# Tuning a minibinder against an Arthrobacter Hpt domain protein

The starting design was a 73-residue minibinder that laid its first and third helices across a largely helical site on its target, an Hpt domain-containing protein from an unclassified Arthrobacter. All structures and binding effects described here were computed, and none was measured.

Target sequence, possibly one domain of the protein: MMHRGGQPRLIALGTLLDLSEQMGARTCRQYIGNYLSMWDGRFTRLVQAVEHQDFDAAMDVVLSIKISSHMAGAERLSALASQAQDLVAAYDLAGLRNMVQTIDRCGTETMSFLSASLDVEVSR

Starting binder: LSKRRKRLLRVFKRDIEEMMGGFRGDDFFDVIISALEGVDDDDDDDDDDDDDAKFLYSTRLALIALARRRRRQ

Structure prediction before any mutation:
Amino acid sequence: MMHRGGQPRLIALGTLLDLSEQMGARTCRQYIGNYLSMWDGRFTRLVQAVEHQDFDAAMDVVLSIKISSHMAGAERLSALASQAQDLVAAYDLAGLRNMVQTIDRCGTETMSFLSASLDVEVSR
Amino acid sequence: LSKRRKRLLRVFKRDIEEMMGGFRGDDFFDVIISALEGVDDDDDDDDDDDDDAKFLYSTRLALIALARRRRRQ
Repeated sequence: MMHRGGQPRLIALGTLLDLSEQMGARTCRQYIGNYLSMWDGRFTRLVQAVEHQDFDAAMDVVLSIKISSHMAGAERLSALASQAQDLVAAYDLAGLRNMVQTIDRCGTETMSFLSASLDVEVSR
Repeated sequence: LSKRRKRLLRVFKRDIEEMMGGFRGDDFFDVIISALEGVDDDDDDDDDDDDDAKFLYSTRLALIALARRRRRQ
């Protein structure tokens, strides 16, 4: 799964399907739906923490993104959050500002993919 | 319990309560603490970042366990 010259996959579909099998499809669908609905709030918290140079708030929200994305199979977003975690720990404000833009693009793509996946499952 | 692990637990608990529709109670803490404390009753000074990988694995197990407990037996 690790790609040395590339980036992690946007979504590890096998991880998501395994989660659905183990917790039950209805519960997994509820979990993913809530993950989707919370994204705007998480991203807004990140932007505001970085703008206010609030590294404690930034650490809390990048950890939230990392953990929730890992559980949802969103490998690329989780990896970006892990990199942001390192930048927060280093108090690297310039790096964090750049990472926010990258997280924005990846998060938007991630949520679009997951939303489309839920629509296909529900159409049956 | 290390300060880092307590922070990770607090963040995870809040997110799970919001994402799973309000899981609460002592069963949640028992599952999470057991998963995070699997080897650390003698590691009072463990502040290394290696525990993030163990934490992420434990959060997945905890999520699955909580989902299964919602189904009444």

Binder helix 1 ran from target M59 and L63 toward Y31 and M38, while helix 3 stretched from target K66 and H70 to Q22 and M23. Each step made one or more swaps in the binder and compared the result with the baseline, the best design so far.

1. M19R replaced a helix 1 methionine nestled among target Y31, Y35, M38 and S68. The variant was predicted to lower affinity and was dropped. No reliable pose emerged. A positive charge probably sat poorly in this largely hydrophobic patch near target R42.

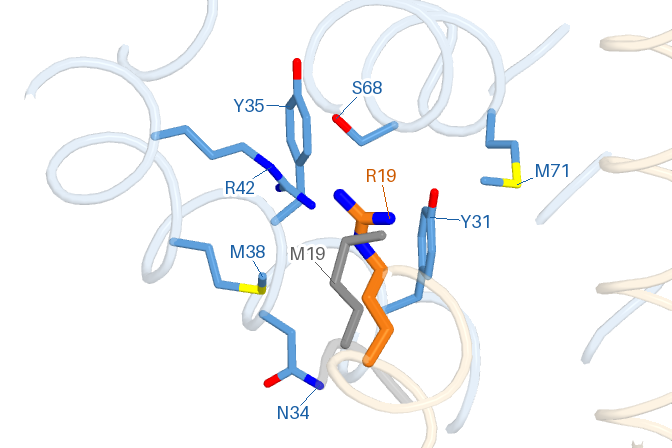
M19R, with the old side chain in gray, the new one in orange, and target residues including Y31, M38 and R42 in blue. Here and below, any dashes link polar atoms that lie close in one sampled model; the discussion ignores those that don't recur across predictions.

2. M19E/L63F/I64L changed that methionine and two helix 3 residues: L63, against target M23, Y31 and M71, and I64, against target L19 and Q22. Under this variant, the modelled interaction was favoured, and all three swaps stayed. E19 touched target M38 and formed a salt bridge with R42, while F63 met target M23 and L64 met Q22. The charge pair plausibly helped, though its contribution was not isolated.

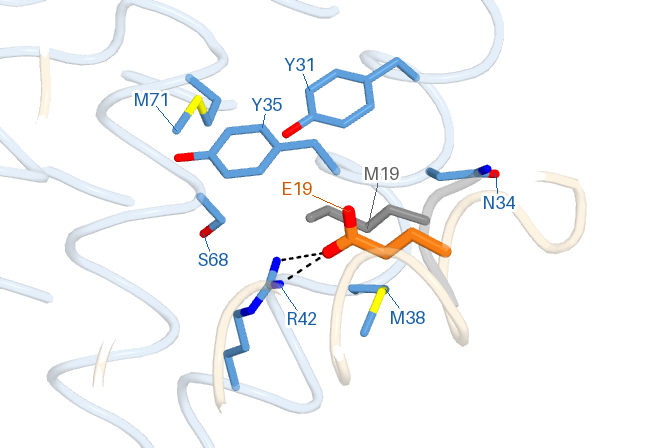
M19E beside target Y31, N34, M38 and R42.

3. M20A/D50A/T59A trimmed loop residue M20, which touched target Y31, and helix 3 residues D50 and T59, beside target D86 and M71 respectively. Predicted binding improved, making this the baseline. A20 still reached Y31, A59 only grazed M71, and A50 had no lasting contact. Removing the repulsion between two aspartates may have contributed.

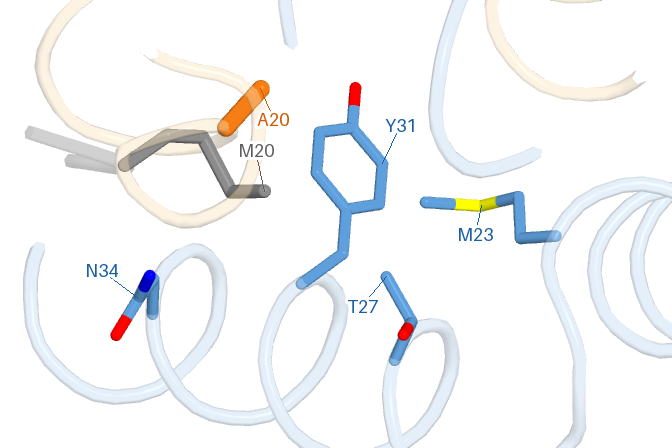
M20A near target M23, T27, Y31 and N34.

4. L56N/R60M/A67M altered helix 3. L56 rested on target K66, I67 and H70, R60 paired with target D18, and A67 brushed target Q22 and M23. The computed effect, judged against the baseline, was a large reduction in binding, so the swaps were discarded. The binder could not be placed reliably. Losing a hydrophobic contact and a salt bridge together was a likely cause.

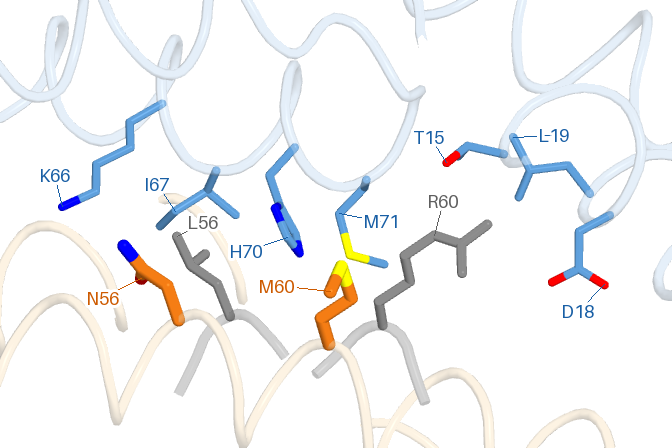
R60M and L56N overlaid on the earlier pose, with target D18, K66, I67 and H70.

5. R14M/E18P/R71W changed helix 1 residues R14, near target R45, and E18, against target M38, plus helix 3's R71, hydrogen-bonded to the backbone of target E21. Given these swaps, the variant was expected to fall far short of the baseline, which stood. Its pose was uncertain. Proline may have disrupted helix 1, but the other swaps could share the blame.

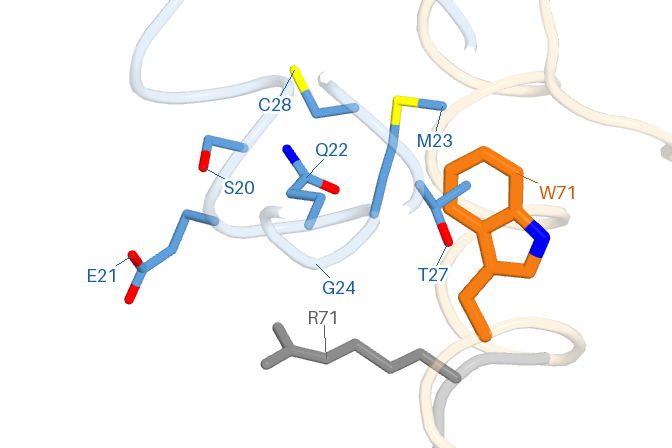
R71W overlaid on the earlier pose, near target E21 and G24.

6. L56A alone shortened the leucine lying on target K66, I67 and H70. It was predicted to lower affinity sharply and was rejected. There was no dependable pose, but the result suggested that this patch needed more hydrophobic bulk than alanine offered.

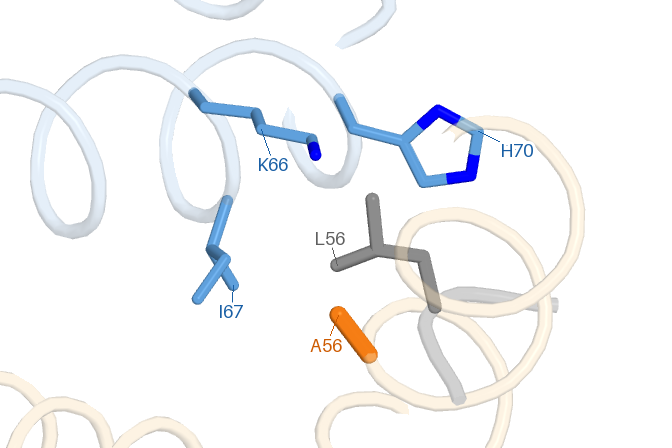
L56A facing target K66, I67 and H70.

7. R10F/E19R replaced helix 1's R10, which had no steady partner, and the glutamate paired with target R42. The modelled interaction was strongly disfavoured, and neither swap stayed. No clear binding mode emerged. As in step 1, arginine at position 19 may have been repelled by R42.

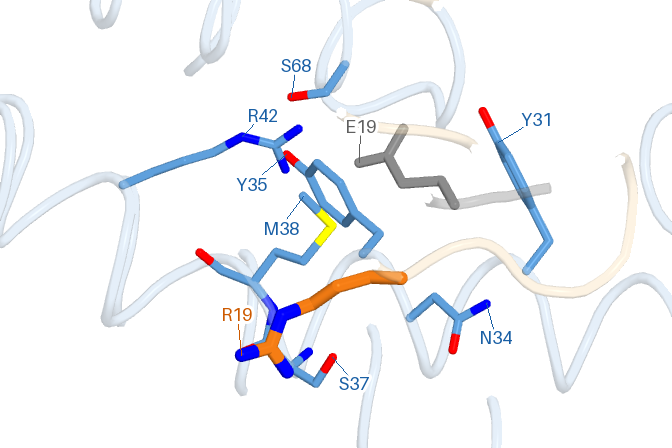
E19R overlaid on the earlier pose, with target Y31, M38 and R42.

8. L8M/A35V changed a helix 1 leucine touching target I67 and a helix 2 alanine with no regular target contact. Predicted binding improved, and both swaps were kept. M8 reached target L63 as well as I67, while V35 stayed off the interface. Flexible methionine may have covered this hydrophobic surface better.

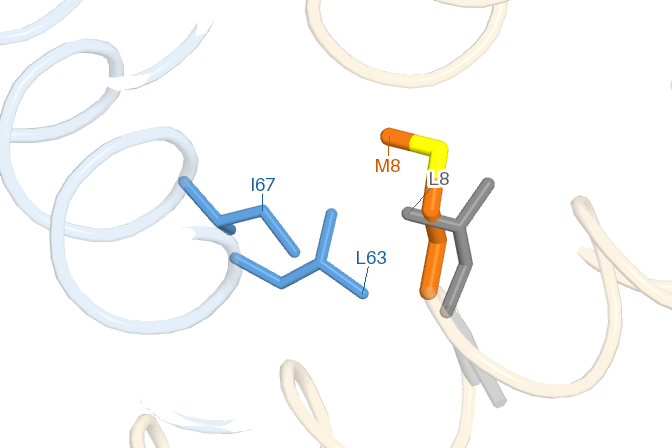
L8M against target L63 and I67.

9. M8L/L64K reverted that methionine and replaced the leucine lying on target L19 and Q22. The computed effect was a large reduction in binding, and the baseline held. The complex was too uncertain to inspect. Since earlier baselines tolerated L8, the lysine's charge beside target L19 was the likelier problem.

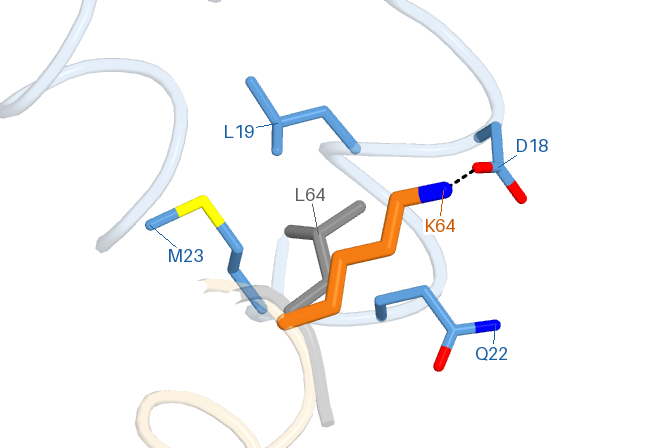
L64K near target D18, L19, Q22 and M23.

10. R5L/A53R changed residues in helices 1 and 3, neither in steady contact with the target. The variant was expected to surpass the baseline in binding, and replaced it. Neither new side chain found a lasting partner. Binder F55 gained contact with target I67 and binder F23 lost contact with target M23, but these shifts did not clearly explain the gain.

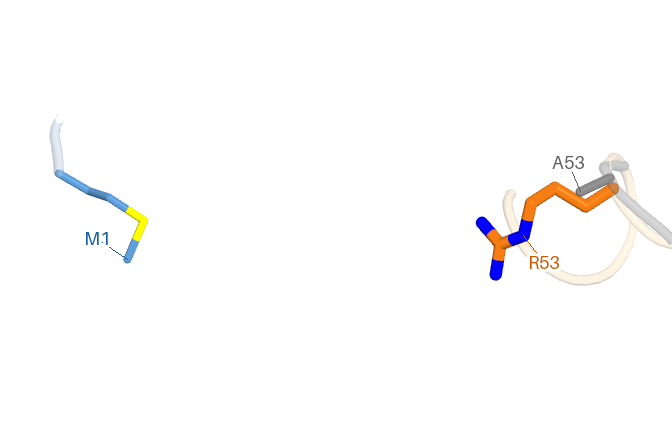
A53R with target M1.

11. M8Q/R14N/L64H replaced the methionine on target L63 and I67, the arginine near target R45, and the leucine on target L19 and Q22. The variant was predicted to lower affinity greatly and was set aside. It gave no trustworthy pose, perhaps because two hydrophobic contacts had turned polar.

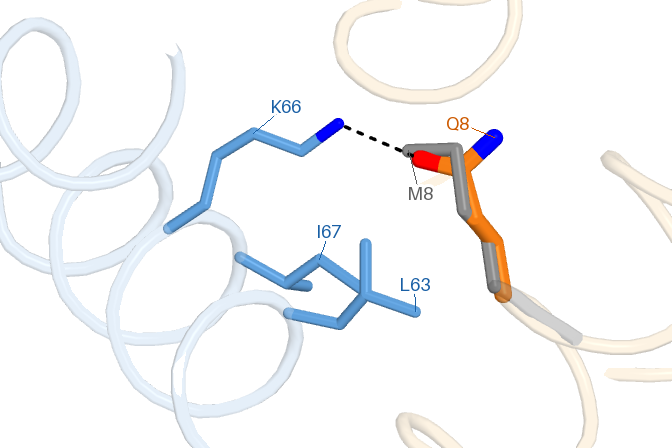
M8Q beside target L63, K66 and I67.

12. R14T/E19Y/A20I changed R14 again, along with the glutamate bridging to target R42 and the loop alanine on target Y31. The modelled interaction was strongly disfavoured, leaving the baseline unchanged. Y19 touched target Y31 and N34 but could not form the salt bridge, while T14 and I20 made no steady contact. Losing the charge pair probably mattered.

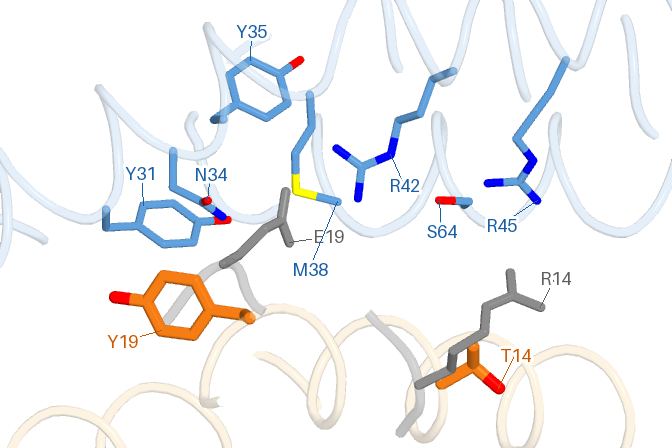
E19Y and R14T with target Y31, N34, R42 and R45.

13. L36R replaced a helix 2 leucine that had no lasting target contact. Predicted binding improved, and the swap was carried forward. The arginine also stayed off the interface, so contacts did not explain the result.

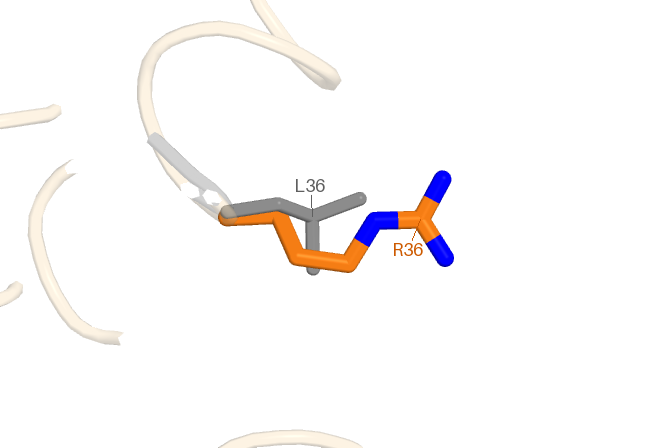
L36R, with no target residue close enough to draw.

14. R14V/L56R replaced the arginine near target R45 and the leucine on target I67 and H70. Judged against the baseline, the computed effect was a large loss of binding, and the pair was dropped. No pose was convincing. A charged side chain probably could not supply the leucine's hydrophobic fit.

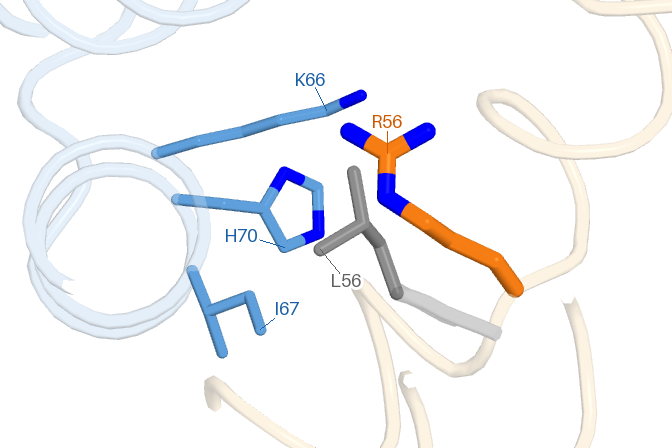
L56R overlaid on the earlier pose, facing target K66, I67 and H70.

15. A20S/R68L changed the loop alanine, now just skimming target Y31, and a helix 3 arginine hydrogen-bonded to target Q22. The variant was expected to bind far less well than the baseline and was not kept. S20 had no steady contact, and L68 scarcely reached Q22. The missing hydrogen bond may have hurt, as may the loss of packing by binder M8 on target I67 and binder E18 on target M38.

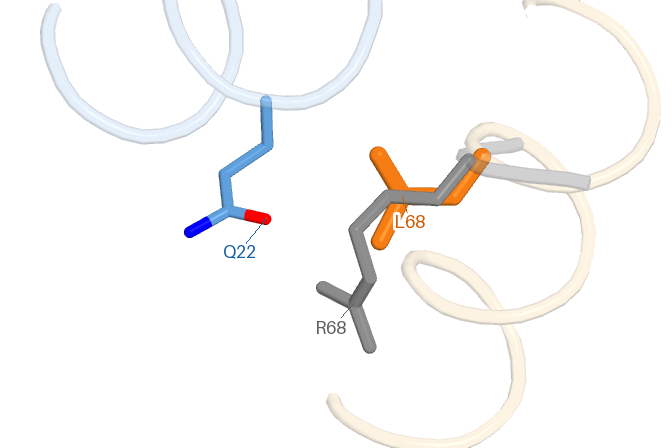
R68L beside target Q22.

16. E17R/F63L/A67V changed helix 1's E17, which had no regular partner, F63, against target M23, Y31 and M71, and A67, against target M23. The variant was predicted to lower affinity, and the baseline stood. Binder L63 and V67 kept the same partners and R17 found none, leaving no obvious explanation in the contacts.

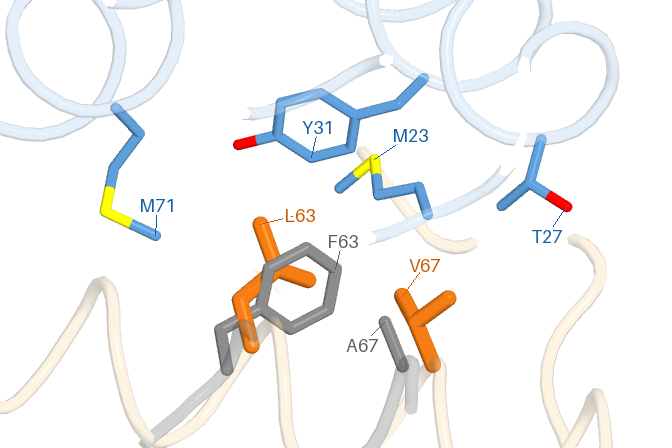
F63L and A67V with target M23, T27, Y31 and M71.

17. F12R/G21Y/L56Y replaced a helix 1 phenylalanine on target I67 and M71, a loop glycine grazing target Q30 and N34, and the leucine on target I67 and H70. The modelled interaction was strongly disfavoured, and the swaps were discarded. The binder's placement was unresolved. Disturbing the packing around target I67 from both helices was a plausible cause.

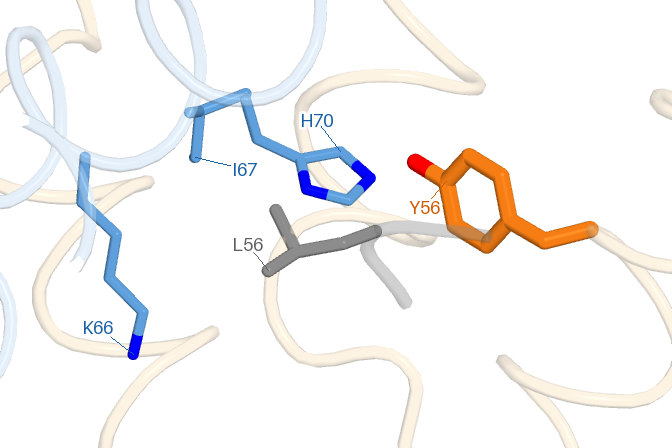
L56Y overlaid on the earlier pose, with target K66, I67 and H70.

The best design came from step 13 and carried R5L/L8M/M19E/M20A/A35V/L36R/D50A/A53R/T59A/L63F/I64L. It was predicted to bind far better than the start, with a confidently modelled interface.

Final binder: LSKRLKRMLRVFKRDIEEEAGGFRGDDFFDVIISVREGVDDDDDDDDDDADDRKFLYSARLAFLALARRRRRQ

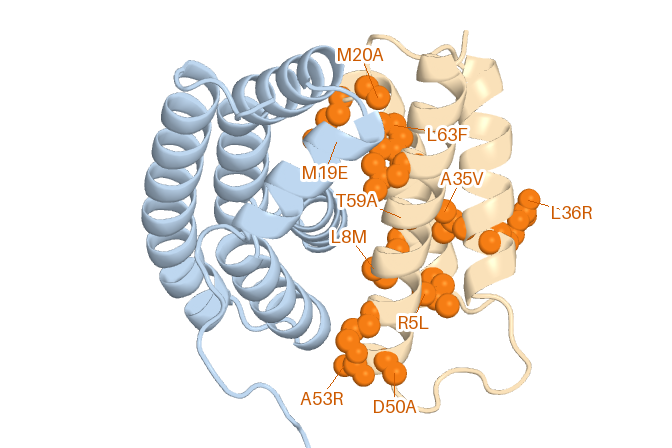
The final complex, with the target in pale blue, the binder in pale orange, and side chains that differ from the start as orange spheres.

The predictions favoured a binder that covered the target's hydrophobic surface with both helices. Binder M8, V11, F12, F55 and L56 lay over target L63, I67, H70 and M71, while binder F63 spanned target M23, Y31 and M71. Leucine at position 56 had the clearest support: alanine alone was very costly, and every combination that replaced it also fared far worse.

Around that core, the favoured design paired binder D15 and E19 with target R42, binder D52 with target K66, and binder R60 with target D18, while binder R68 hydrogen-bonded to target Q22. Several of these positions were never varied alone, or at all.

On balance, the predictions favoured an acid at binder position 19, leucine at 56, nonpolar side chains at 8, 12, 63 and 64, and arginine at 60 and 68. They argued against arginine at 19 and, less directly, against polar side chains at 8 or 64 and proline in helix 1. Binder R14 looked poorly placed beside target R45, yet no combination that removed it improved predicted binding.